The starting design was a nanobody that sat against the Arabidopsis thaliana E3 ubiquitin-protein ligase RKP with all three of its CDR loops. Every structure and outcome described here is a computed prediction, and none has been checked by experiment.

RKP target sequence: KLHGDLDVSVSQREGISVVHHGVGPPIVGLEEFSICGDIRIVKPPLVLESLALFSSARANACIWKGKWMYEVALETSGIQQLGWATLACPFTDQKGVGDADDSYAFDGRRVSKWNKEAEPYGQSWVAGDVIGCCIDLNCDEIYFYRNGVSLGAAFTGIRKLGPGFGYYPAISLSQGERCELNFGAYPF

Starting nanobody sequence: QVQLQESGGGLVQAGGSLRLSCTTSGFYFKHYAMSWFRQAPGEEREFVGAISWSGGETYYADSVKGRFTISRDNAKNTFYLQMNSLKTEDTAVYYCAADRGLEYYHSDEYDYWGQGTQVTVSS

Predicted structure:
Amino acid sequence: KLHGDLDVSVSQREGISVVHHGVGPPIVGLEEFSICGDIRIVKPPLVLESLALFSSARANACIWKGKWMYEVALETSGIQQLGWATLACPFTDQKGVGDADDSYAFDGRRVSKWNKEAEPYGQSWVAGDVIGCCIDLNCDEIYFYRNGVSLGAAFTGIRKLGPGFGYYPAISLSQGERCELNFGAYPF
Amino acid sequence: QVQLQESGGGLVQAGGSLRLSCTTSGFYFKHYAMSWFRQAPGEEREFVGAISWSGGETYYADSVKGRFTISRDNAKNTFYLQMNSLKTEDTAVYYCAADRGLEYYHSDEYDYWGQGTQVTVSS
């Protein structure tokens, strides 16, 4: 069970996790035990490739207050659903990040944002792009960046969670999609 | 347990019409692009037409443009091919296919396939 705010940059610099608005290890990685589908993982750096038709994973840390950002460097440019999900959000071989009401995703192949339903959002992506995935739980917003340029707020009034349940970085990958995750281990 | 089931095929005279249906289950239909392909005996499988996951874009092979119309009903998990002004060269087994990717024309990129329904156009 996770509590408090986790600032990955602060955690690494000081060697101690600050556990006020999130919970997690000093160096954030994947929660490999709960992967849905089949993901090949290479570390370091943290590179994921989906071997199943559809796969989903979460980081091993979350927050319920404050701001957090992670980056995804796209090695392929197909369908990926990048964003944020609760621990309880169901991942199946057909549903991933953004397919339930407690998850939110950006998909730059279909140029859409997902929270149960799709709406147009953002820009198309290509291999080599770096996608910034941001959550601001002080303002209840989720927003994304492409190569350092804001795509605007994707979601406002996002579902609030109490202590003990937070939002995790979460991604879903179609078969053969590859990406590199940066949870703050190196500069953004 | 993904299933795609075509129906509506049969024998029709040249100039006539048929409507094919593809009923699906076992996958989250609204995320998938849907396509029709056809194959005549001794020939390679040929792209007929596709519709995007959202239904906002449609694509057709040149040989069927203006005669065939595709559509989808996400509430019923069903994908359709309306065939008008049929010609004897439209005789083939028609297959529906589903893909979460975006490569509409290339048959070996599709995730799931139906078993096909025969369409025979007589002169």

Residues are numbered sequentially along each chain, not by an antibody scheme. In CDR1, the backbone of Y28 and the side chain of Y32 hydrogen-bonded to target Q94. Binder K30 reached target K116 and E117, while binder H31 met target D99, R110 and W114. From CDR2, W53 lay against target R110, W114 and A118. In CDR3, R100 touched target F54 and the backbone of Q94, L102 and E103 met target R109, and D111 and Y112 rested on target L53. Each variant was made from the best design so far, called the current lead.

The first variant changed H to Y at position 31, in CDR1, and ranked about level with the start. The histidine had hydrogen-bonded to target D99 and R110 and leaned on W114. With the larger tyrosine the nanobody took a different pose, in which the ring lay among target R110, V111, S112, A118, E119 and P120 and hydrogen-bonded to the V111 backbone. One set of contacts seems to have been traded for another of similar worth, and the starting design remained the current lead.

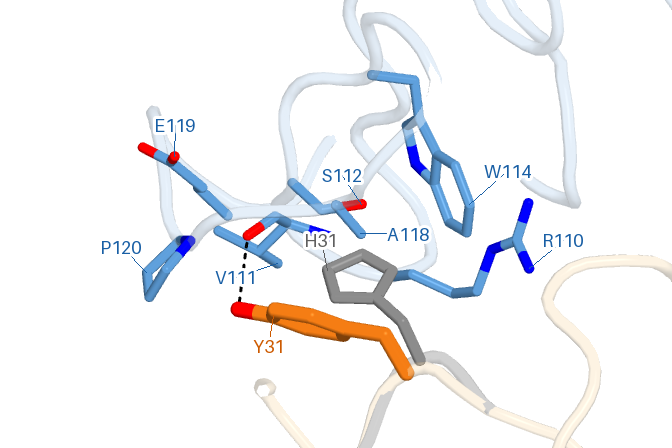
H to Y at position 31 is shown with the old binder laid onto the new pose, the old side chain gray, the new one orange, and target residues including R110, V111 and W114 blue. Dashes in these pictures mark polar contacts in a single prediction; only those that persist from model to model count as bonds in the text.

The next variant combined Y to E at position 28 with L to Y at position 102, and computed binding was essentially unchanged. In CDR1, E28 kept the backbone hydrogen bond to target Q94 and lay against Q94 and K95, where the tyrosine had touched K95 and D99. In CDR3, Y102 rested on target R109 as the leucine had, and binder Y112 gained a hydrogen bond to target Q94. The pair was not kept.

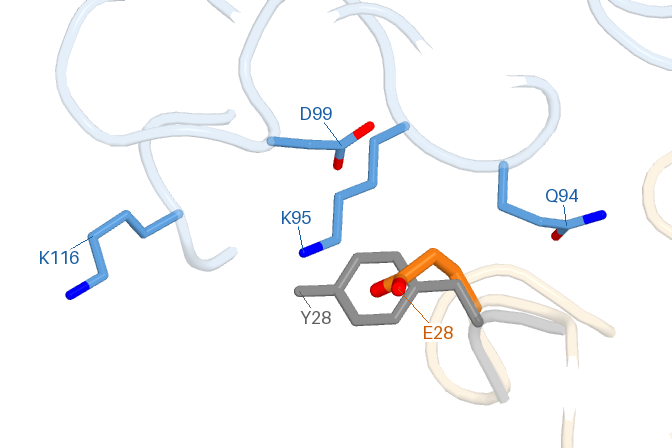
Y to E at position 28 is shown with target Q94, K95, D99 and K116.

Mutating L to D at position 102 left the ranking much as it was. Nonpolar contact with target R109 gave way to a salt bridge, and binder Y112 again hydrogen-bonded to target Q94. Charged groups must shed water to pair, which may be why the new bridge brought no net gain. The leucine stayed.

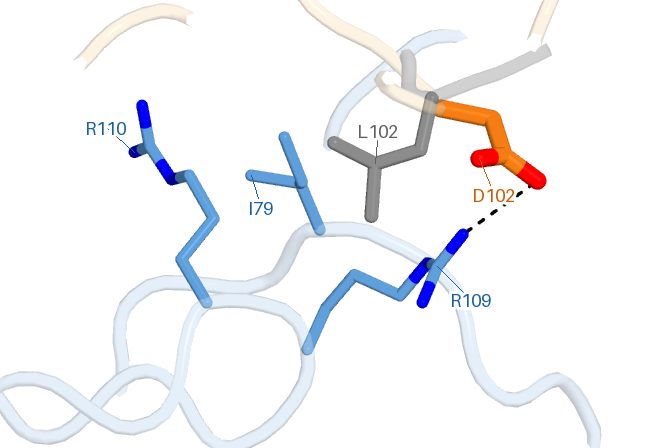
L to D at position 102 is shown with target I79, R109 and R110.

Made alone, Y to E at position 28 came out ahead in the prediction, and this variant became the current lead. The backbone hydrogen bond to target Q94 survived, and the side chain exchanged its contact with D99 for one with Q94 while staying against K95. An acidic group plausibly suited that lysine, although no salt bridge appeared. The comparison also suggests that tyrosine at position 102 had cancelled this benefit in the earlier pair, so a neutral combination can hide a useful mutation.

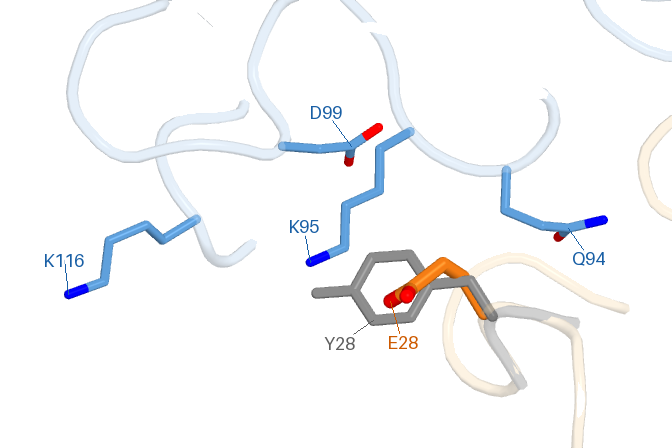
Y to E at position 28 appears beside target Q94, K95, D99 and K116.

A variant carrying E to Q at position 28, H to L at position 31, R to F at position 100 and G to S at position 101 ranked far worse. In the current lead, H31 hydrogen-bonded to target D99 and R110, and R100 to the backbone of target Q94. Leucine and phenylalanine side chains cannot make such bonds, which is one likely cause. However, the variant could not be placed reliably on RKP, so its contacts were unknown and no single mutation could be blamed. It was discarded.

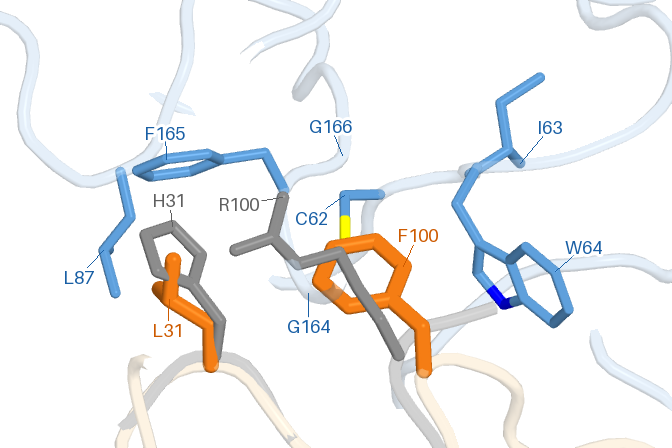
R to F at position 100 and H to L at position 31 are shown with the old binder laid onto the new pose, near target residues including C62, W64, L87 and F165.

Another variant changed F to Q at position 27, E to S at position 28, K to E at position 30 and H to D at position 31. The calculation strongly disfavored it and found no dependable way to seat it. The original CDR1 residues had touched target Q94, K95, D99, R110, W114, K116 and E117. In the old pose, E30 would have faced target E117 and D31 target D99, so charge repulsion is a reasonable guess, though the mutations were not separated. The current lead stood.

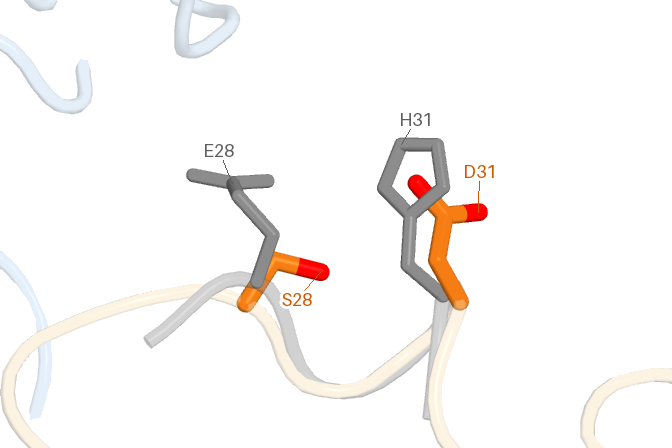
H to D at position 31 and E to S at position 28 are shown with the old binder laid onto the new pose.

Next, E to D at position 28 was joined by a run of CDR3 mutations: Y to T at position 105, H to S at position 106, S to P at position 107 and D to S at position 108. Computed binding went up, and all five were carried forward. The shorter D28 kept the backbone hydrogen bond to target Q94 and formed a salt bridge with K95, though it also sat near the like-charged D99. Binder R100 gained a salt bridge with target D99, and binder L102 gained contact with target R109. Against this, binder K30 lost its bridge to target E117 and came close to the positive K95. Positions 105 to 108 made no lasting contact before or after, but the proline may have helped shape the loop. The credit could not be divided among the mutations.

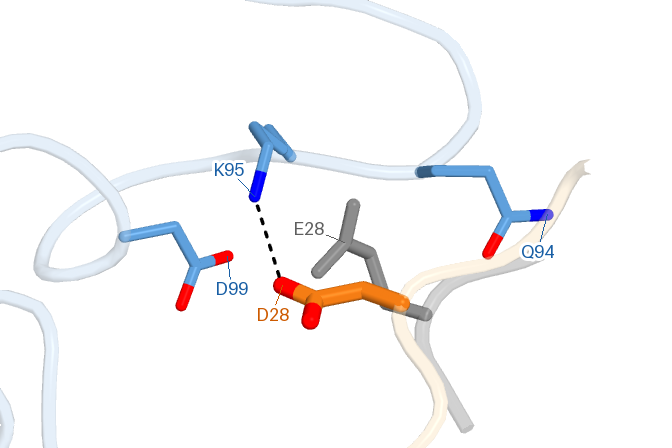
E to D at position 28 is shown with target Q94, K95 and D99.

The variant with D to R at position 111, in CDR3, came out behind the current lead and was dropped. Both side chains rested on target L53, so the local contact did not explain the result. Elsewhere, binder D28 lost its backbone hydrogen bond to target Q94, which hints that the longer, oppositely charged residue shifted how the nanobody sat.

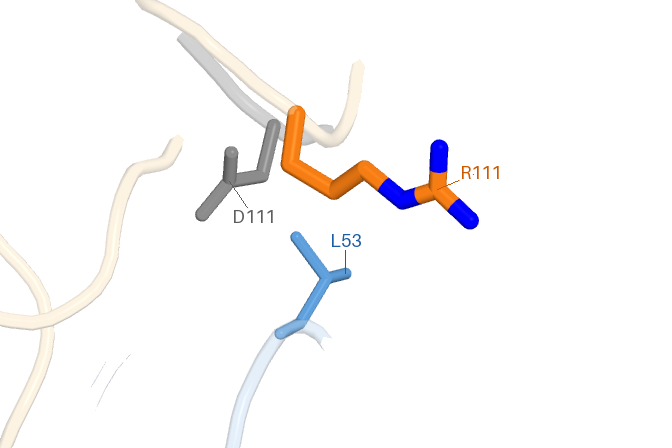
D to R at position 111 is shown with target L53.

With G to D at position 101 and L to Y at position 102, computed binding went down. The glycine had only grazed target I79 and R110, whereas D101 pressed against I79 and R109 and formed a salt bridge with R109. Binder E103 also bridged to that arginine, and binder Y112 hydrogen-bonded to target Q94. Yet Y102 hardly reached R109, where the leucine had covered both it and I79. In CDR1, D28 lost its backbone bond to target Q94, K30 its contact with target W114, and H31 its packing against target D99. The CDR3 gains apparently did not repay these losses, and neither mutation was kept.

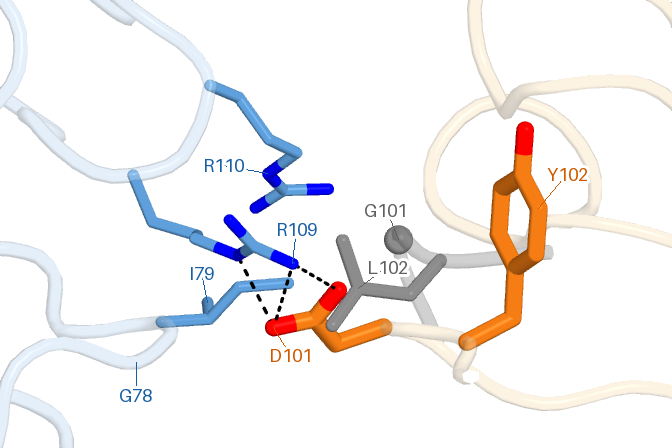
G to D at position 101 and L to Y at position 102 are shown with target G78, I79, R109 and R110.

A variant pairing M to F at position 34, in CDR1, with E to Y at position 103, in CDR3, ranked far better and became the current lead. Neither position held a stable contact with RKP before or after. Binder D28 settled against target Q94 and K95, while binder F27 lost touch with Q94. These modest shifts did not explain so large a gain. The aromatic residues may have supported the loops in a useful shape, but neither mutation was tried alone.

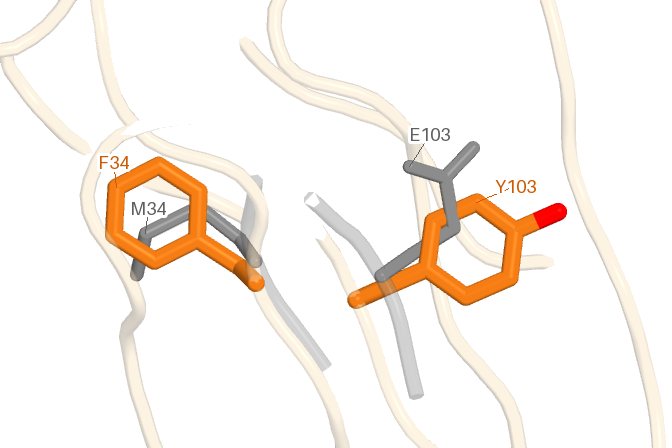
M to F at position 34 and E to Y at position 103 are shown on the nanobody.

Changing Y to D at position 59, in CDR2, and Y to K at position 103 made no appreciable difference to the prediction, so the current lead was retained. Neither site engaged the target steadily with either residue. That lysine could stand in at position 103 suggests the preceding gain did not depend on a tyrosine there, and may have come from F34 or from removing the glutamate.

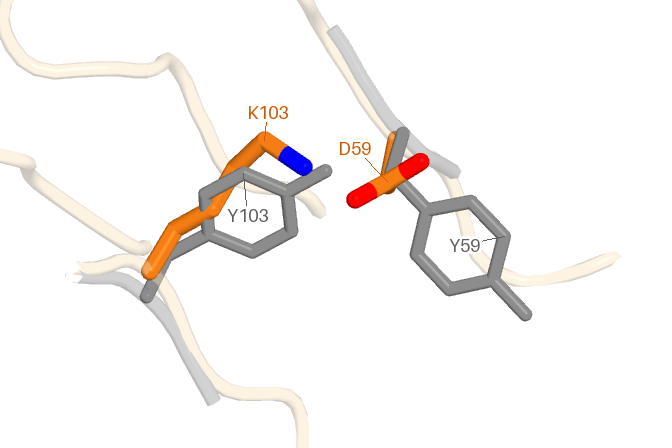
Y to D at position 59 and Y to K at position 103 are shown on the nanobody.

The mutation K to R at position 30 was disfavored by the calculation. The lysine had lain against target W114 and E117 and hydrogen-bonded to the K116 backbone. Arginine kept the W114 and K116 contacts, added a salt bridge with E117 and a hydrogen bond to the D99 backbone, and remained near the positive K95. However, binder D28 no longer lay snugly against target Q94 and K95. The bulkier group may have won its contacts at its neighbor's expense, and the lysine stayed.

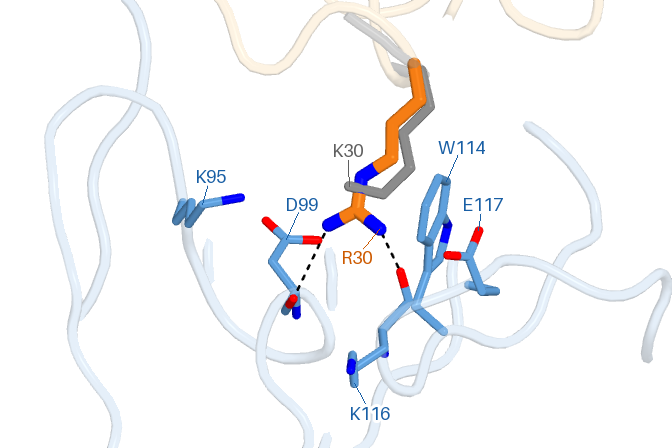
K to R at position 30 is shown with target K95, D99, W114, K116 and E117.

A variant with Y to D at position 59, S to D at position 108 and E to R at position 109 ranked on a par with the current lead and was not adopted. None of these positions was in sustained contact with RKP, before or after. Binder D28 lost its packing against target K95, and binder K30 its bond to the target K116 backbone, at no evident net cost.

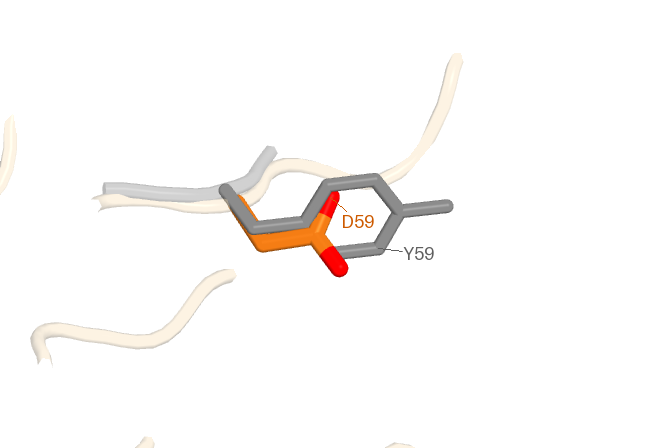
Y to D at position 59 is shown on the nanobody.

When L to E at position 102 was combined with Y to W at position 104, computed binding held about steady. The leucine's contacts with target I79 and R109 were replaced by a salt bridge to R109, an apparently even trade like that seen with aspartate. Neither aromatic residue at position 104 had a consistent partner on the target. The mutations were not kept.

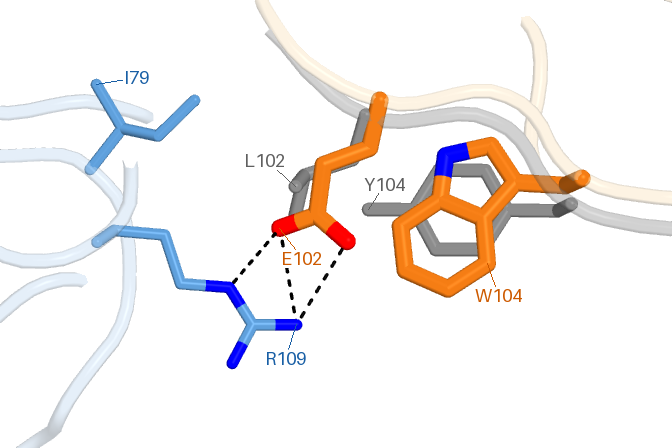
L to E at position 102 and Y to W at position 104 are shown with target I79 and R109.

The best design overall was the variant that introduced F34 and Y103, which also carried D28, T105, S106, P107 and S108. It ranked far better than the start, and its interface was predicted with confidence.

Final nanobody sequence: QVQLQESGGGLVQAGGSLRLSCTTSGFDFKHYAFSWFRQAPGEEREFVGAISWSGGETYYADSVKGRFTISRDNAKNTFYLQMNSLKTEDTAVYYCAADRGLYYTSPSEYDYWGQGTQVTVSS

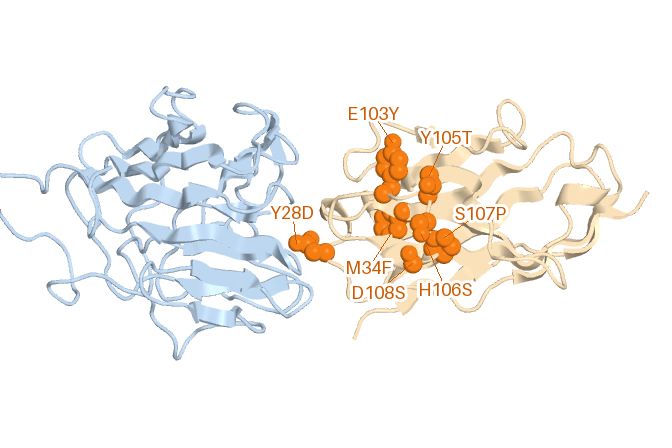
The final complex is shown with RKP pale blue, the nanobody pale orange, and the side chains that differ from the start as orange spheres.

Taken together, the predictions favored a binder anchored through CDR1. They preferred an acidic residue at position 28 beside target Q94 and K95, and lysine over arginine at position 30 against target W114, K116 and E117. Histidine at position 31 linked target D99 and R110, and tyrosine matched it only in a different pose. Binder R100 lay on target F54 and made polar contacts with Q81, Q94 and D99. The binder's aromatic Y32, W53 and Y112 filled out the interface, though they were never varied.

Position 102 accepted leucine or an acid facing target R109, and positions 59, 104, 108 and 109 appeared tolerant. The pair F34 and Y103 was strongly favored despite making no steady contact. The calculation argued against arginine at position 111, against tyrosine at position 102 in the combinations tried, and most strongly against replacing several polar contact residues at once around positions 30, 31 and 100. An extra salt bridge was not enough to raise predicted binding, least of all when CDR1 loosened its hold on target Q94.